# Reading the interface between a minibinder and a sugar O-acetyltransferase

The starting design is a helical minibinder of 92 residues that rests its third and fourth helices, and the loop between them, against a sugar O-acetyltransferase from Pseudomonadota. Every structure and outcome here is a computer prediction, not a measurement.

Target sequence: MCSSGKKRSLSAAIIEKIGKNAYFEPRFRCEFGFNISIGDNFYANFDCIILDGGEVTIGDNVLFGSRVGIYTSNHAINADERKAGACYAKAVTIDHSVWVGGGVHINQGVTIGDNSIIGSGSVVTKDIPANMIAAGVPCRVIRSITAADSVGFTG

Starting design: DDAVRRDRRELDAALREAAALLRDAGQEELARFVEERIDAAERGSARRAEEILLEVIPRGRGQKIPREDLKKIYRVLWRMIELLERLIAAEN

Computed backbone of the complex, before any changes:
Amino acid sequence: MCSSGKKRSLSAAIIEKIGKNAYFEPRFRCEFGFNISIGDNFYANFDCIILDGGEVTIGDNVLFGSRVGIYTSNHAINADERKAGACYAKAVTIDHSVWVGGGVHINQGVTIGDNSIIGSGSVVTKDIPANMIAAGVPCRVIRSITAADSVGFTG
Amino acid sequence: DDAVRRDRRELDAALREAAALLRDAGQEELARFVEERIDAAERGSARRAEEILLEVIPRGRGQKIPREDLKKIYRVLWRMIELLERLIAAEN
């Protein structure tokens, strides 16, 4: 039962662009905040982390389960380059109405399309098309979301 | 106790560092806003520093701050947020 109440906190205030009715359960943490844009009606459950060395764009009506991580930065794959401090960032985009399950980790450069659901515990290493249910390590599309999934809730 | 006193000293130091970083980034009005309130924040509860941050963060949006200065400022802001979470919890 997600609360409809608006909660103002320093964590929400630090995010550069944030829409209406955003709600963050404690303890939300990001690396900076100035590279994050979030649309309307965002909800994040406990202990989510966003490393916004690169840009993170989150659409409207997105839901995060507990312990979701978004990581826009990688150290170099070559060990000597990594030892020398090589690091680079690629943007992450989460489109509208996405539900990211608890314990999901989203790697740099990933786009998750509108309406898709990412099963808990997944590691998302590649783009997920819109209207999909995907899960696993590495995360893979399981099936499309269809009208048959409706249970008749009207709000 | 010792952890709370350490966190409080770190919070006070971080607030001064934030003012200095703002000034170095050419944010004269924001730096002055913080500087004028530092002494009262150090004498008061940790919530005074929270009040300062809630005013500074929105006012800093839209300012033209070089990206490397922004990174430094936001790292100190996050340091203060983490210290505040512990200090305010300890008051209860």

On the binder's helix 3, Glu50, Leu53 and Leu54 gather around target Leu10, part of a short helix. Arg61, in the binder's loop, hydrogen-bonds to the target backbone. Helix 4 lies across target Ile14, Phe32 and Phe34, with the binder's Tyr74 and Trp78 in the middle and its Glu82 forming a salt bridge to target Arg29.

Each candidate changes the running best, which is initially this design.

## 1. Lys71→Phe

Q: Lys71, on helix 4, lies against target Phe32 and Phe34. What happens when it too becomes phenylalanine?

A: The candidate is a poorer predicted binder than the running best. The new ring touches target Phe32 but not Phe34. Elsewhere, binder Arg75 loses target Phe32, while binder Ile57 gains target Ile14. A rigid ring may fit this spot less well than a flexible, charged chain.

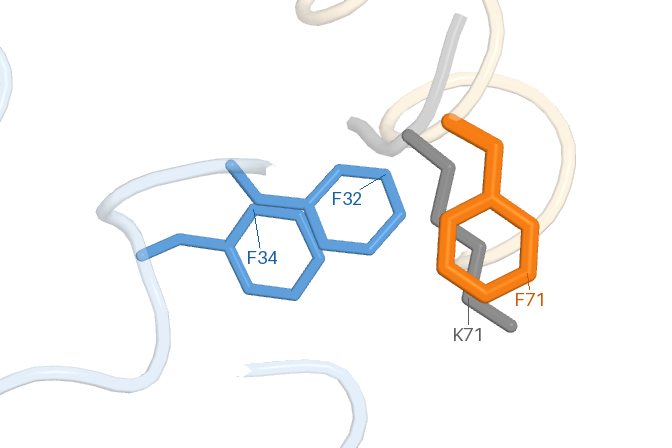
Lys71→Phe beside target Phe32 and Phe34, with the old side chain in gray, the new one in orange and target residues in blue. In every panel, a dashed line is a polar contact in that particular model; only those that persist from model to model count as bonds in the text.

## 2. Leu70→Phe

Q: Leu70, also on helix 4, touches target Phe34. How does phenylalanine fare here?

A: It scores far below the running best, and the binder can no longer be placed reliably on the target. The ring may be too bulky for this position, though there are no dependable contacts to confirm that.

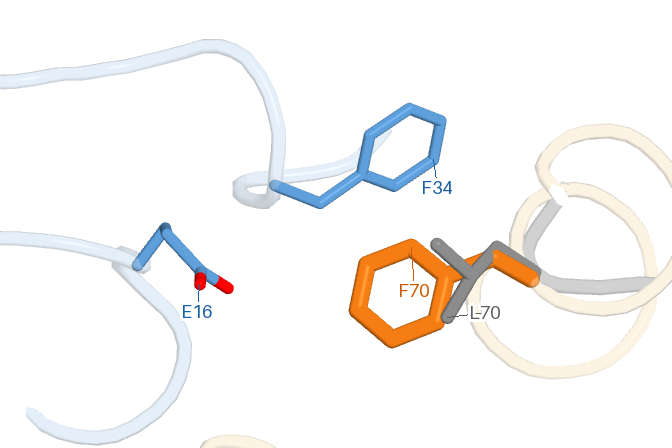
Leu70→Phe, overlaid on the earlier design's pose, with target Glu16 and Phe34.

## 3. Leu54→Gln

Q: Leu54, on helix 3, rests against target Leu10. What does polar glutamine do in its place?

A: The candidate scores about level with the running best and is not kept. Gln54 still touches target Leu10 and also reaches Lys7, while binder Arg61 loses its hydrogen bond to target Ile15. Glutamine's methylene groups probably supply enough of the packing that leucine provides.

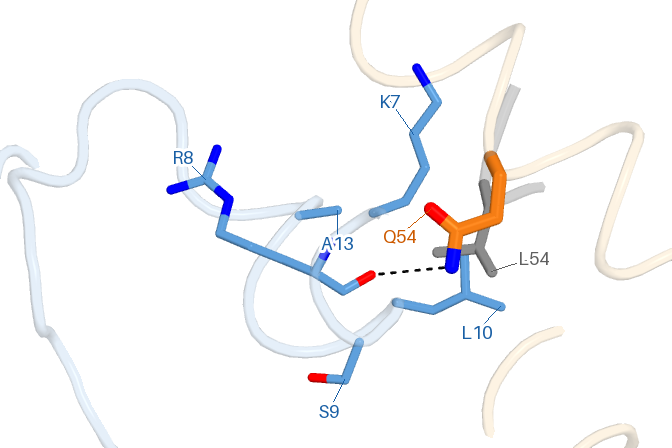
Leu54→Gln with target Lys7, Arg8, Ser9, Leu10 and Ala13.

## 4. Leu77→Ser

Q: Leu77, on helix 4, makes a hydrophobic contact with target Ile14. What follows from a change to serine?

A: The result is a poorer predicted binder, with an uncertain position on the target. Serine is short and polar, so it probably cannot cover target Ile14 as leucine does. It is also less inclined to form a helix.

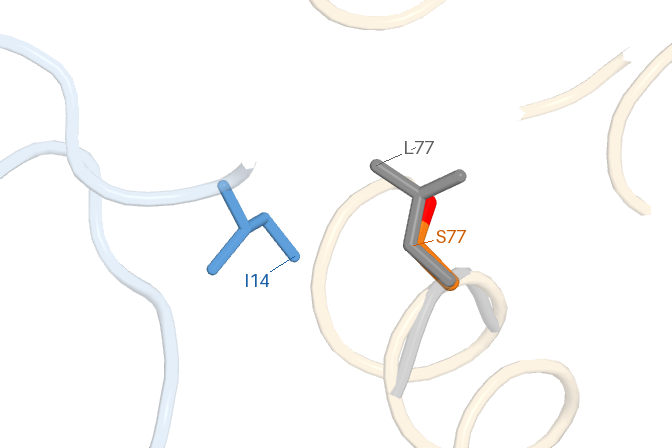
Leu77→Ser beside target Ile14.

## 5. Trp78→Lys and Glu85→Gln

Q: On helix 4, Trp78 contacts target Ser11, Ile14, Phe28, Arg29, Cys30 and Phe32, and hydrogen-bonds to the backbone of the last two. Binder Glu85 only grazes target Ser11 and Arg27. What if they become lysine and glutamine, respectively?

A: This candidate falls far below the running best, and no trustworthy arrangement of the complex emerges. Losing tryptophan's broad, hydrogen-bonding ring is the likelier cause, but the two changes cannot be separated here.

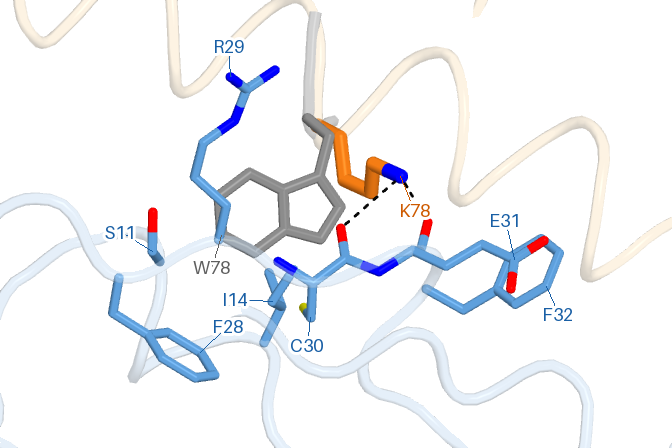
Trp78→Lys with target Ser11, Ile14 and Phe28 through Phe32.

## 6. Glu82→Tyr

Q: Glu82, on helix 4, lies against target Arg29 and forms a salt bridge with it. How does tyrosine compare?

A: Predicted binding is about the same, and the running best stands. Tyr82 keeps the contact with target Arg29 without the salt bridge. Either the charge pair contributes little, or a ring against arginine makes up for it.

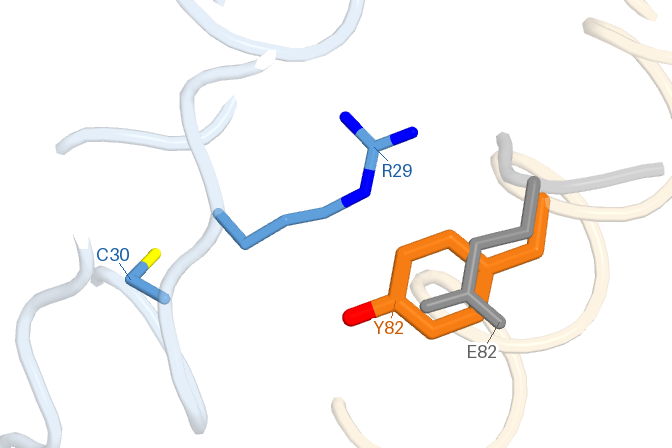
Glu82→Tyr with target Arg29 and Cys30.

## 7. Leu54→Met

Q: What happens if Leu54, the helix 3 neighbor of target Leu10, becomes the longer, unbranched methionine?

A: The candidate roughly ties with the running best, so leucine stays. Met54 touches target Ala13 as well as Leu10. Since glutamine also fits, this position seems tolerant, provided the side chain still reaches target Leu10.

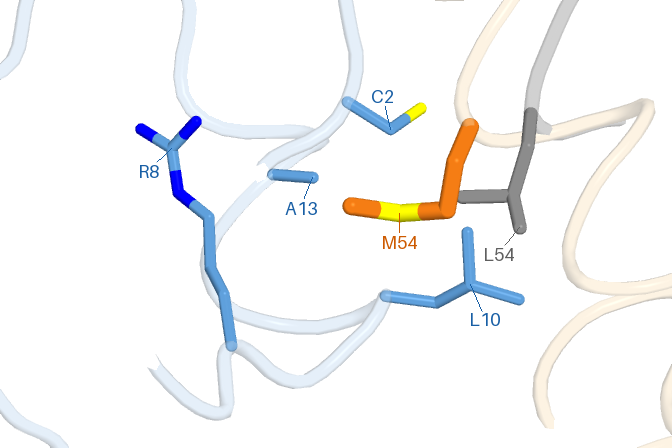
Leu54→Met with target Cys2, Arg8, Leu10 and Ala13.

## 8. Lys71→Leu and Leu77→Met

Q: Along helix 4, Lys71 meets target Phe32 and Phe34, and Leu77 meets target Ile14. How does the design fare with leucine at 71 and methionine at 77?

A: It is a far poorer predicted binder, with no reliable placement on the target. Both new side chains are hydrophobic, so matching a nonpolar surface in character is apparently not enough. Either change, or their combination, could be responsible.

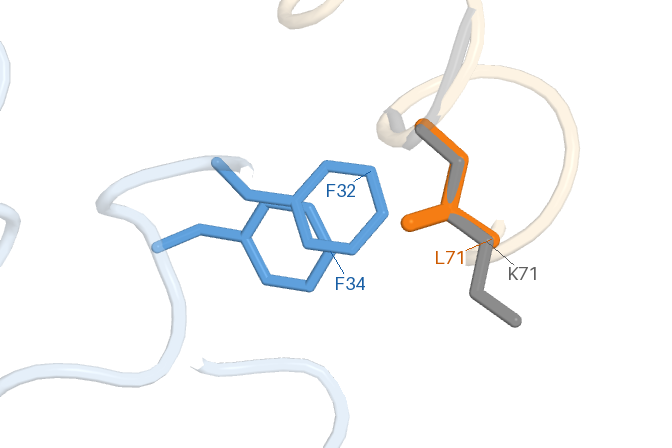
Lys71→Leu, overlaid on the earlier design's pose, with target Phe32 and Phe34.

## 9. Glu85→Lys

Q: Glu85, toward the end of helix 4, brushes target Ser11 and Arg27. What does reversing its charge do?

A: The prediction hardly moves, and the change is not carried forward. Lys85 makes only faint contact with target Ser11 and Phe28, and binder Glu82 loses its salt bridge to target Arg29. Charge pairing at this end of the interface appears to matter little.

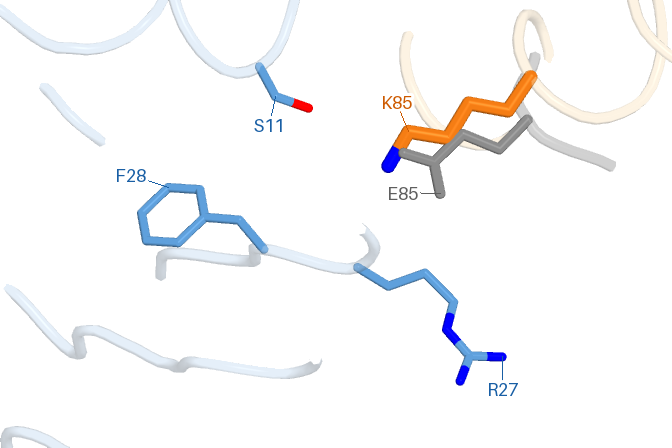
Glu85→Lys with target Ser11, Arg27 and Phe28.

## 10. Leu70→Lys

Q: Leu70 sits on helix 4 against target Phe34. How does lysine fare here?

A: It scores above the starting design, and this candidate becomes the running best. Lys70 still lies against target Phe34, so the contacts alone do not explain the gain. Unlike phenylalanine, a slim lysine may pack with its carbon chain while turning a charged tip toward water.

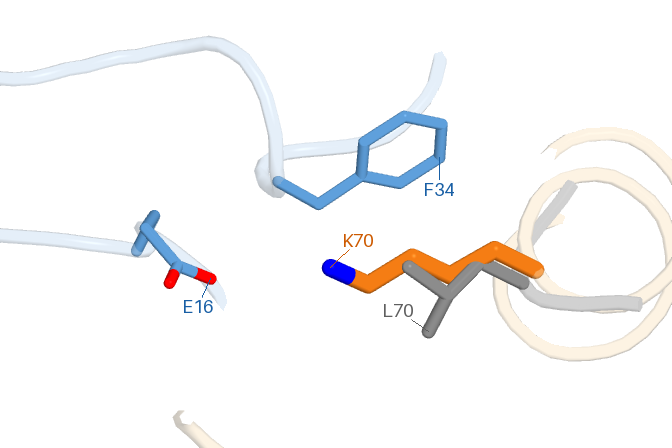
Leu70→Lys with target Glu16 and Phe34.

## 11. Lys71→Leu

Q: With Lys70 in place, its neighbor Lys71 still touches target Phe32 and Phe34. What does leucine at 71 do as a single change?

A: It makes a poorer predicted binder than the running best. Leu71 touches the same target rings, so no missing contact accounts for the drop. Together with the phenylalanine result, this suggests that position 71 disfavors a purely hydrophobic side chain.

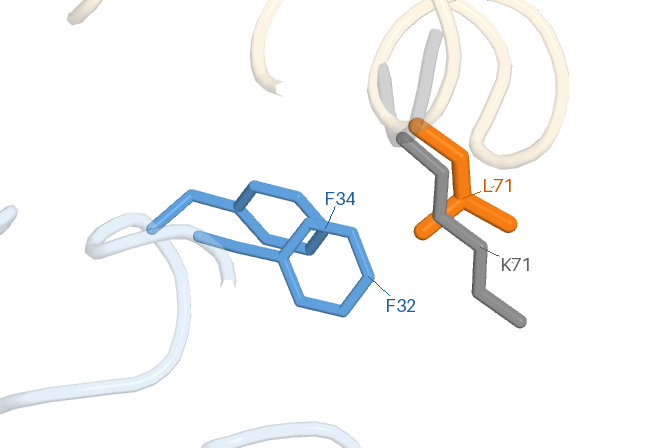
Lys71→Leu with target Phe32 and Phe34.

## 12. Arg9→Ala and Lys71→Glu

Q: Binder Arg9, on helix 1, has no lasting contact with the target, while Lys71 lies on target Phe32 and Phe34. What if they become alanine and glutamate, respectively?

A: The candidate is a better predicted binder, and both changes enter the running best. Ala9 stays out of the interface, Glu71 touches the same rings, and binder Arg67 regains its original contact with target Phe34. Glutamate might steady Arg67, a helical turn away, but neither change can take sole credit.

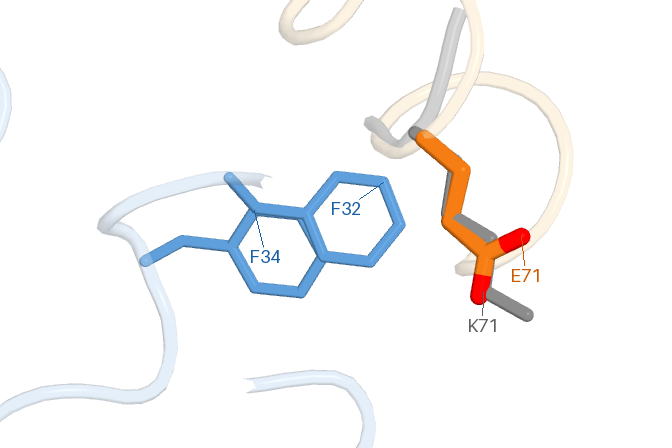
Lys71→Glu with target Phe32 and Phe34.

## 13. Glu71→Gln

Q: Glu71 now rests on target Phe32 and Phe34. How does glutamine, similar in shape but uncharged, compare?

A: It scores below the running best, so glutamate stays. Gln71 keeps its own contacts, but binder Arg67 no longer lies against target Phe34. This supports the idea that the negative charge helps position a neighboring side chain.

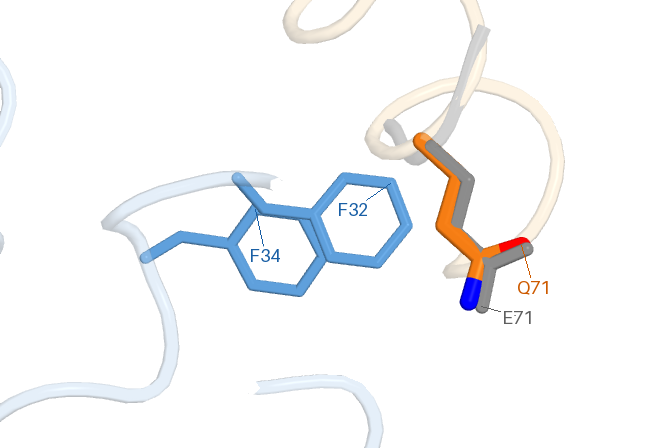
Glu71→Gln with target Phe32 and Phe34.

## 14. Arg61→Lys

Q: In the running best, loop residue Arg61 hydrogen-bonds to the backbone of target Ala13 and Ile15. What happens with lysine?

A: This candidate scores above the running best and replaces it. Lys61 keeps those bonds and also rests against target Glu16. Binder Ile57 gains contact with target Ala13, while a salt bridge that had formed between binder Glu85 and target Arg27 disappears. Lysine's smaller charged tip may let the loop settle more snugly.

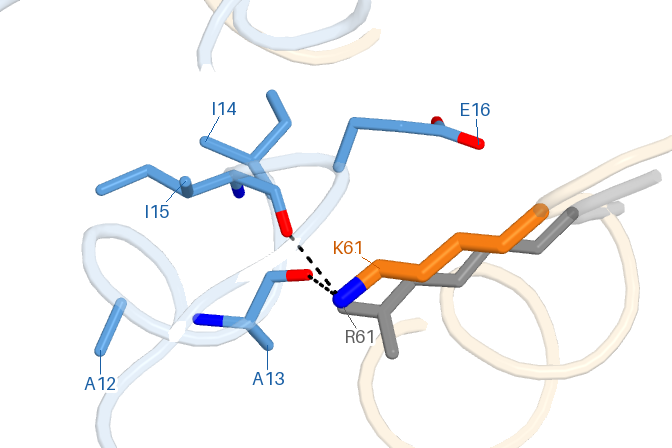
Arg61→Lys with target Ala12 through Glu16.

## 15. Leu22→Tyr and Ile57→Leu

Q: Binder Leu22, on helix 1, makes no consistent target contact, and Ile57, on helix 3, touches target Ala13. What do tyrosine at 22 and leucine at 57 do together?

A: They give a poorer predicted binder. Tyr22 remains outside the interface, and Leu57 only skims target Ala13. Binder Lys61 loses its hydrogen bonds and its contact with target Glu16. Binder Gly60 gains a backbone hydrogen bond to target Glu16, and binder Ile81 and Leu84 reach target Ser11 and Leu10, respectively. These additions apparently cannot replace the hold of Lys61.

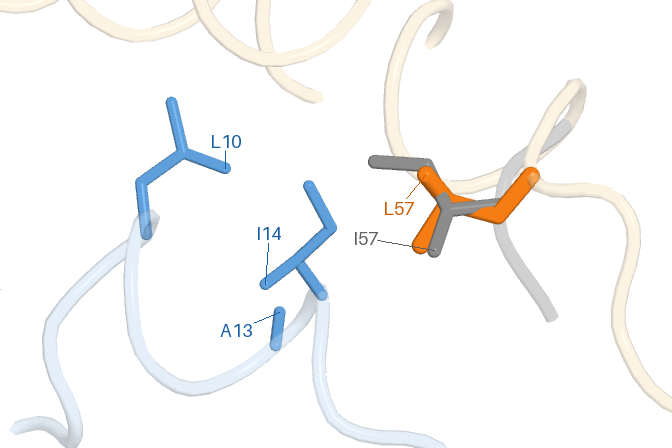
Ile57→Leu with target Leu10, Ala13 and Ile14.

## 16. Ile57→Leu

Q: What if Ile57, against target Ala13, becomes leucine with no other change?

A: The candidate is about even with the running best and is not kept. Leu57 touches target Ala13 and Ile14, so either hydrophobic shape seems to fit. The previous drop therefore probably involves binder Tyr22, alone or with Leu57, perhaps through a shift in the binder's own packing.

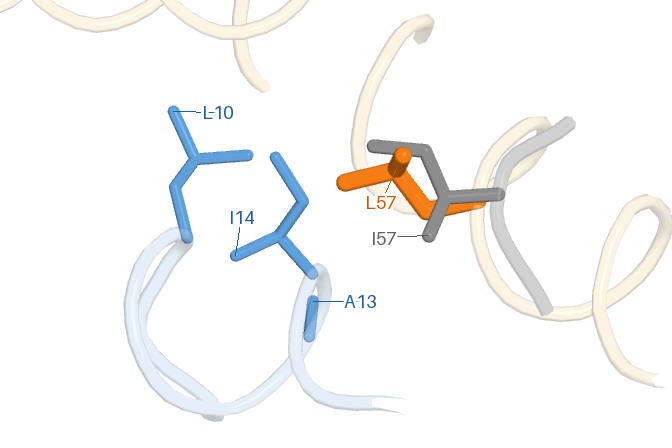
Ile57→Leu beside target Leu10, Ala13 and Ile14.

## 17. Val56→Ile and Ile57→Leu

Q: On helix 3, Val56 has no persistent target contact, and Ile57 meets target Ala13. How do isoleucine at 56 and leucine at 57 fare together?

A: Predicted binding is essentially unchanged, and the running best stands. Ile56 does not engage the target, and Leu57 again touches target Ala13 and Ile14. Binder Glu85 recovers its salt bridge to target Arg27, another hint that charge pairs at this edge add little.

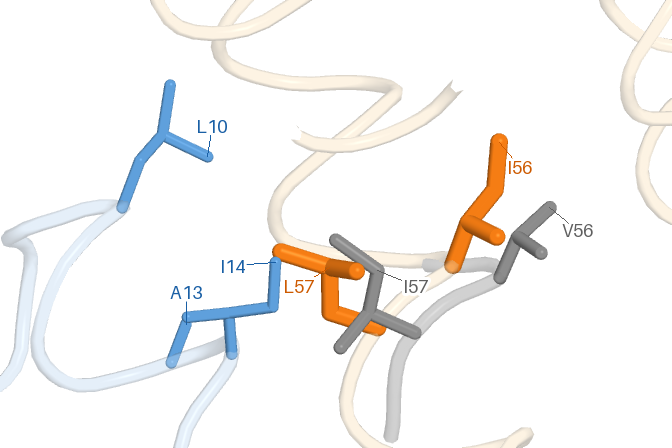
Val56→Ile and Ile57→Leu with target Leu10, Ala13 and Ile14.

## What this target wants from a binder

The overall best is candidate 14, which carries Arg9→Ala, Arg61→Lys, Leu70→Lys and Lys71→Glu. It is a far better predicted binder than the starting design, and its interface is modelled with confidence.

Final design: DDAVRRDRAELDAALREAAALLRDAGQEELARFVEERIDAAERGSARRAEEILLEVIPRGKGQKIPREDKEKIYRVLWRMIELLERLIAAEN

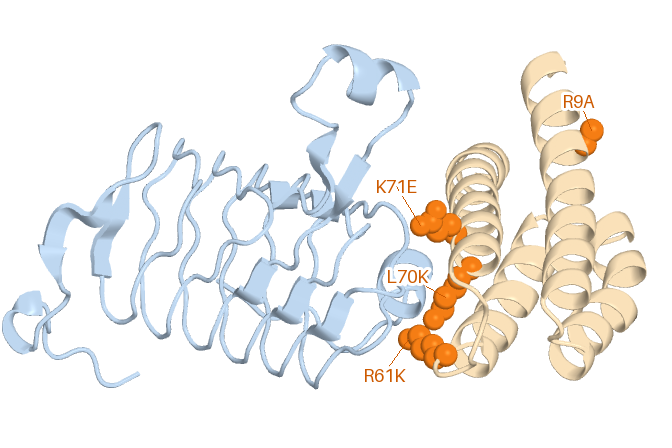
The whole final complex, with the target in pale blue, the binder in pale orange and side chains that differ from the start as orange spheres.

The predictions favor an aromatic and hydrophobic center on helix 4. Binder Trp78 spans the target's surface from Ser11 and Ile14 to Phe32, and hydrogen-bonds to the backbone of target Cys30 and Phe32. Binder Tyr74 covers target Ile14, Phe32 and Phe34, and binder Leu77 also meets Ile14. Binder Glu50, Leu53, Leu54 and Ile81 surround target Leu10. Some of these, including Tyr74, are never varied, so their roles rest on modelled contacts alone.

Beside that center, the predictions favor flexible, charged side chains: lysine at 70 against target Phe34, glutamate at 71 against target Phe32 and Phe34, and lysine at 61 bonding to the backbone of target Ala13 and Ile15. Binder positions 54, 57, 82 and 85 tolerate the single changes tried, without gain.

The predictions argue against phenylalanine at 70, hydrophobic residues or glutamine at 71, serine at 77 and, probably, the loss of Trp78. Added bulk away from the interface, as at binder position 22, also deserves caution.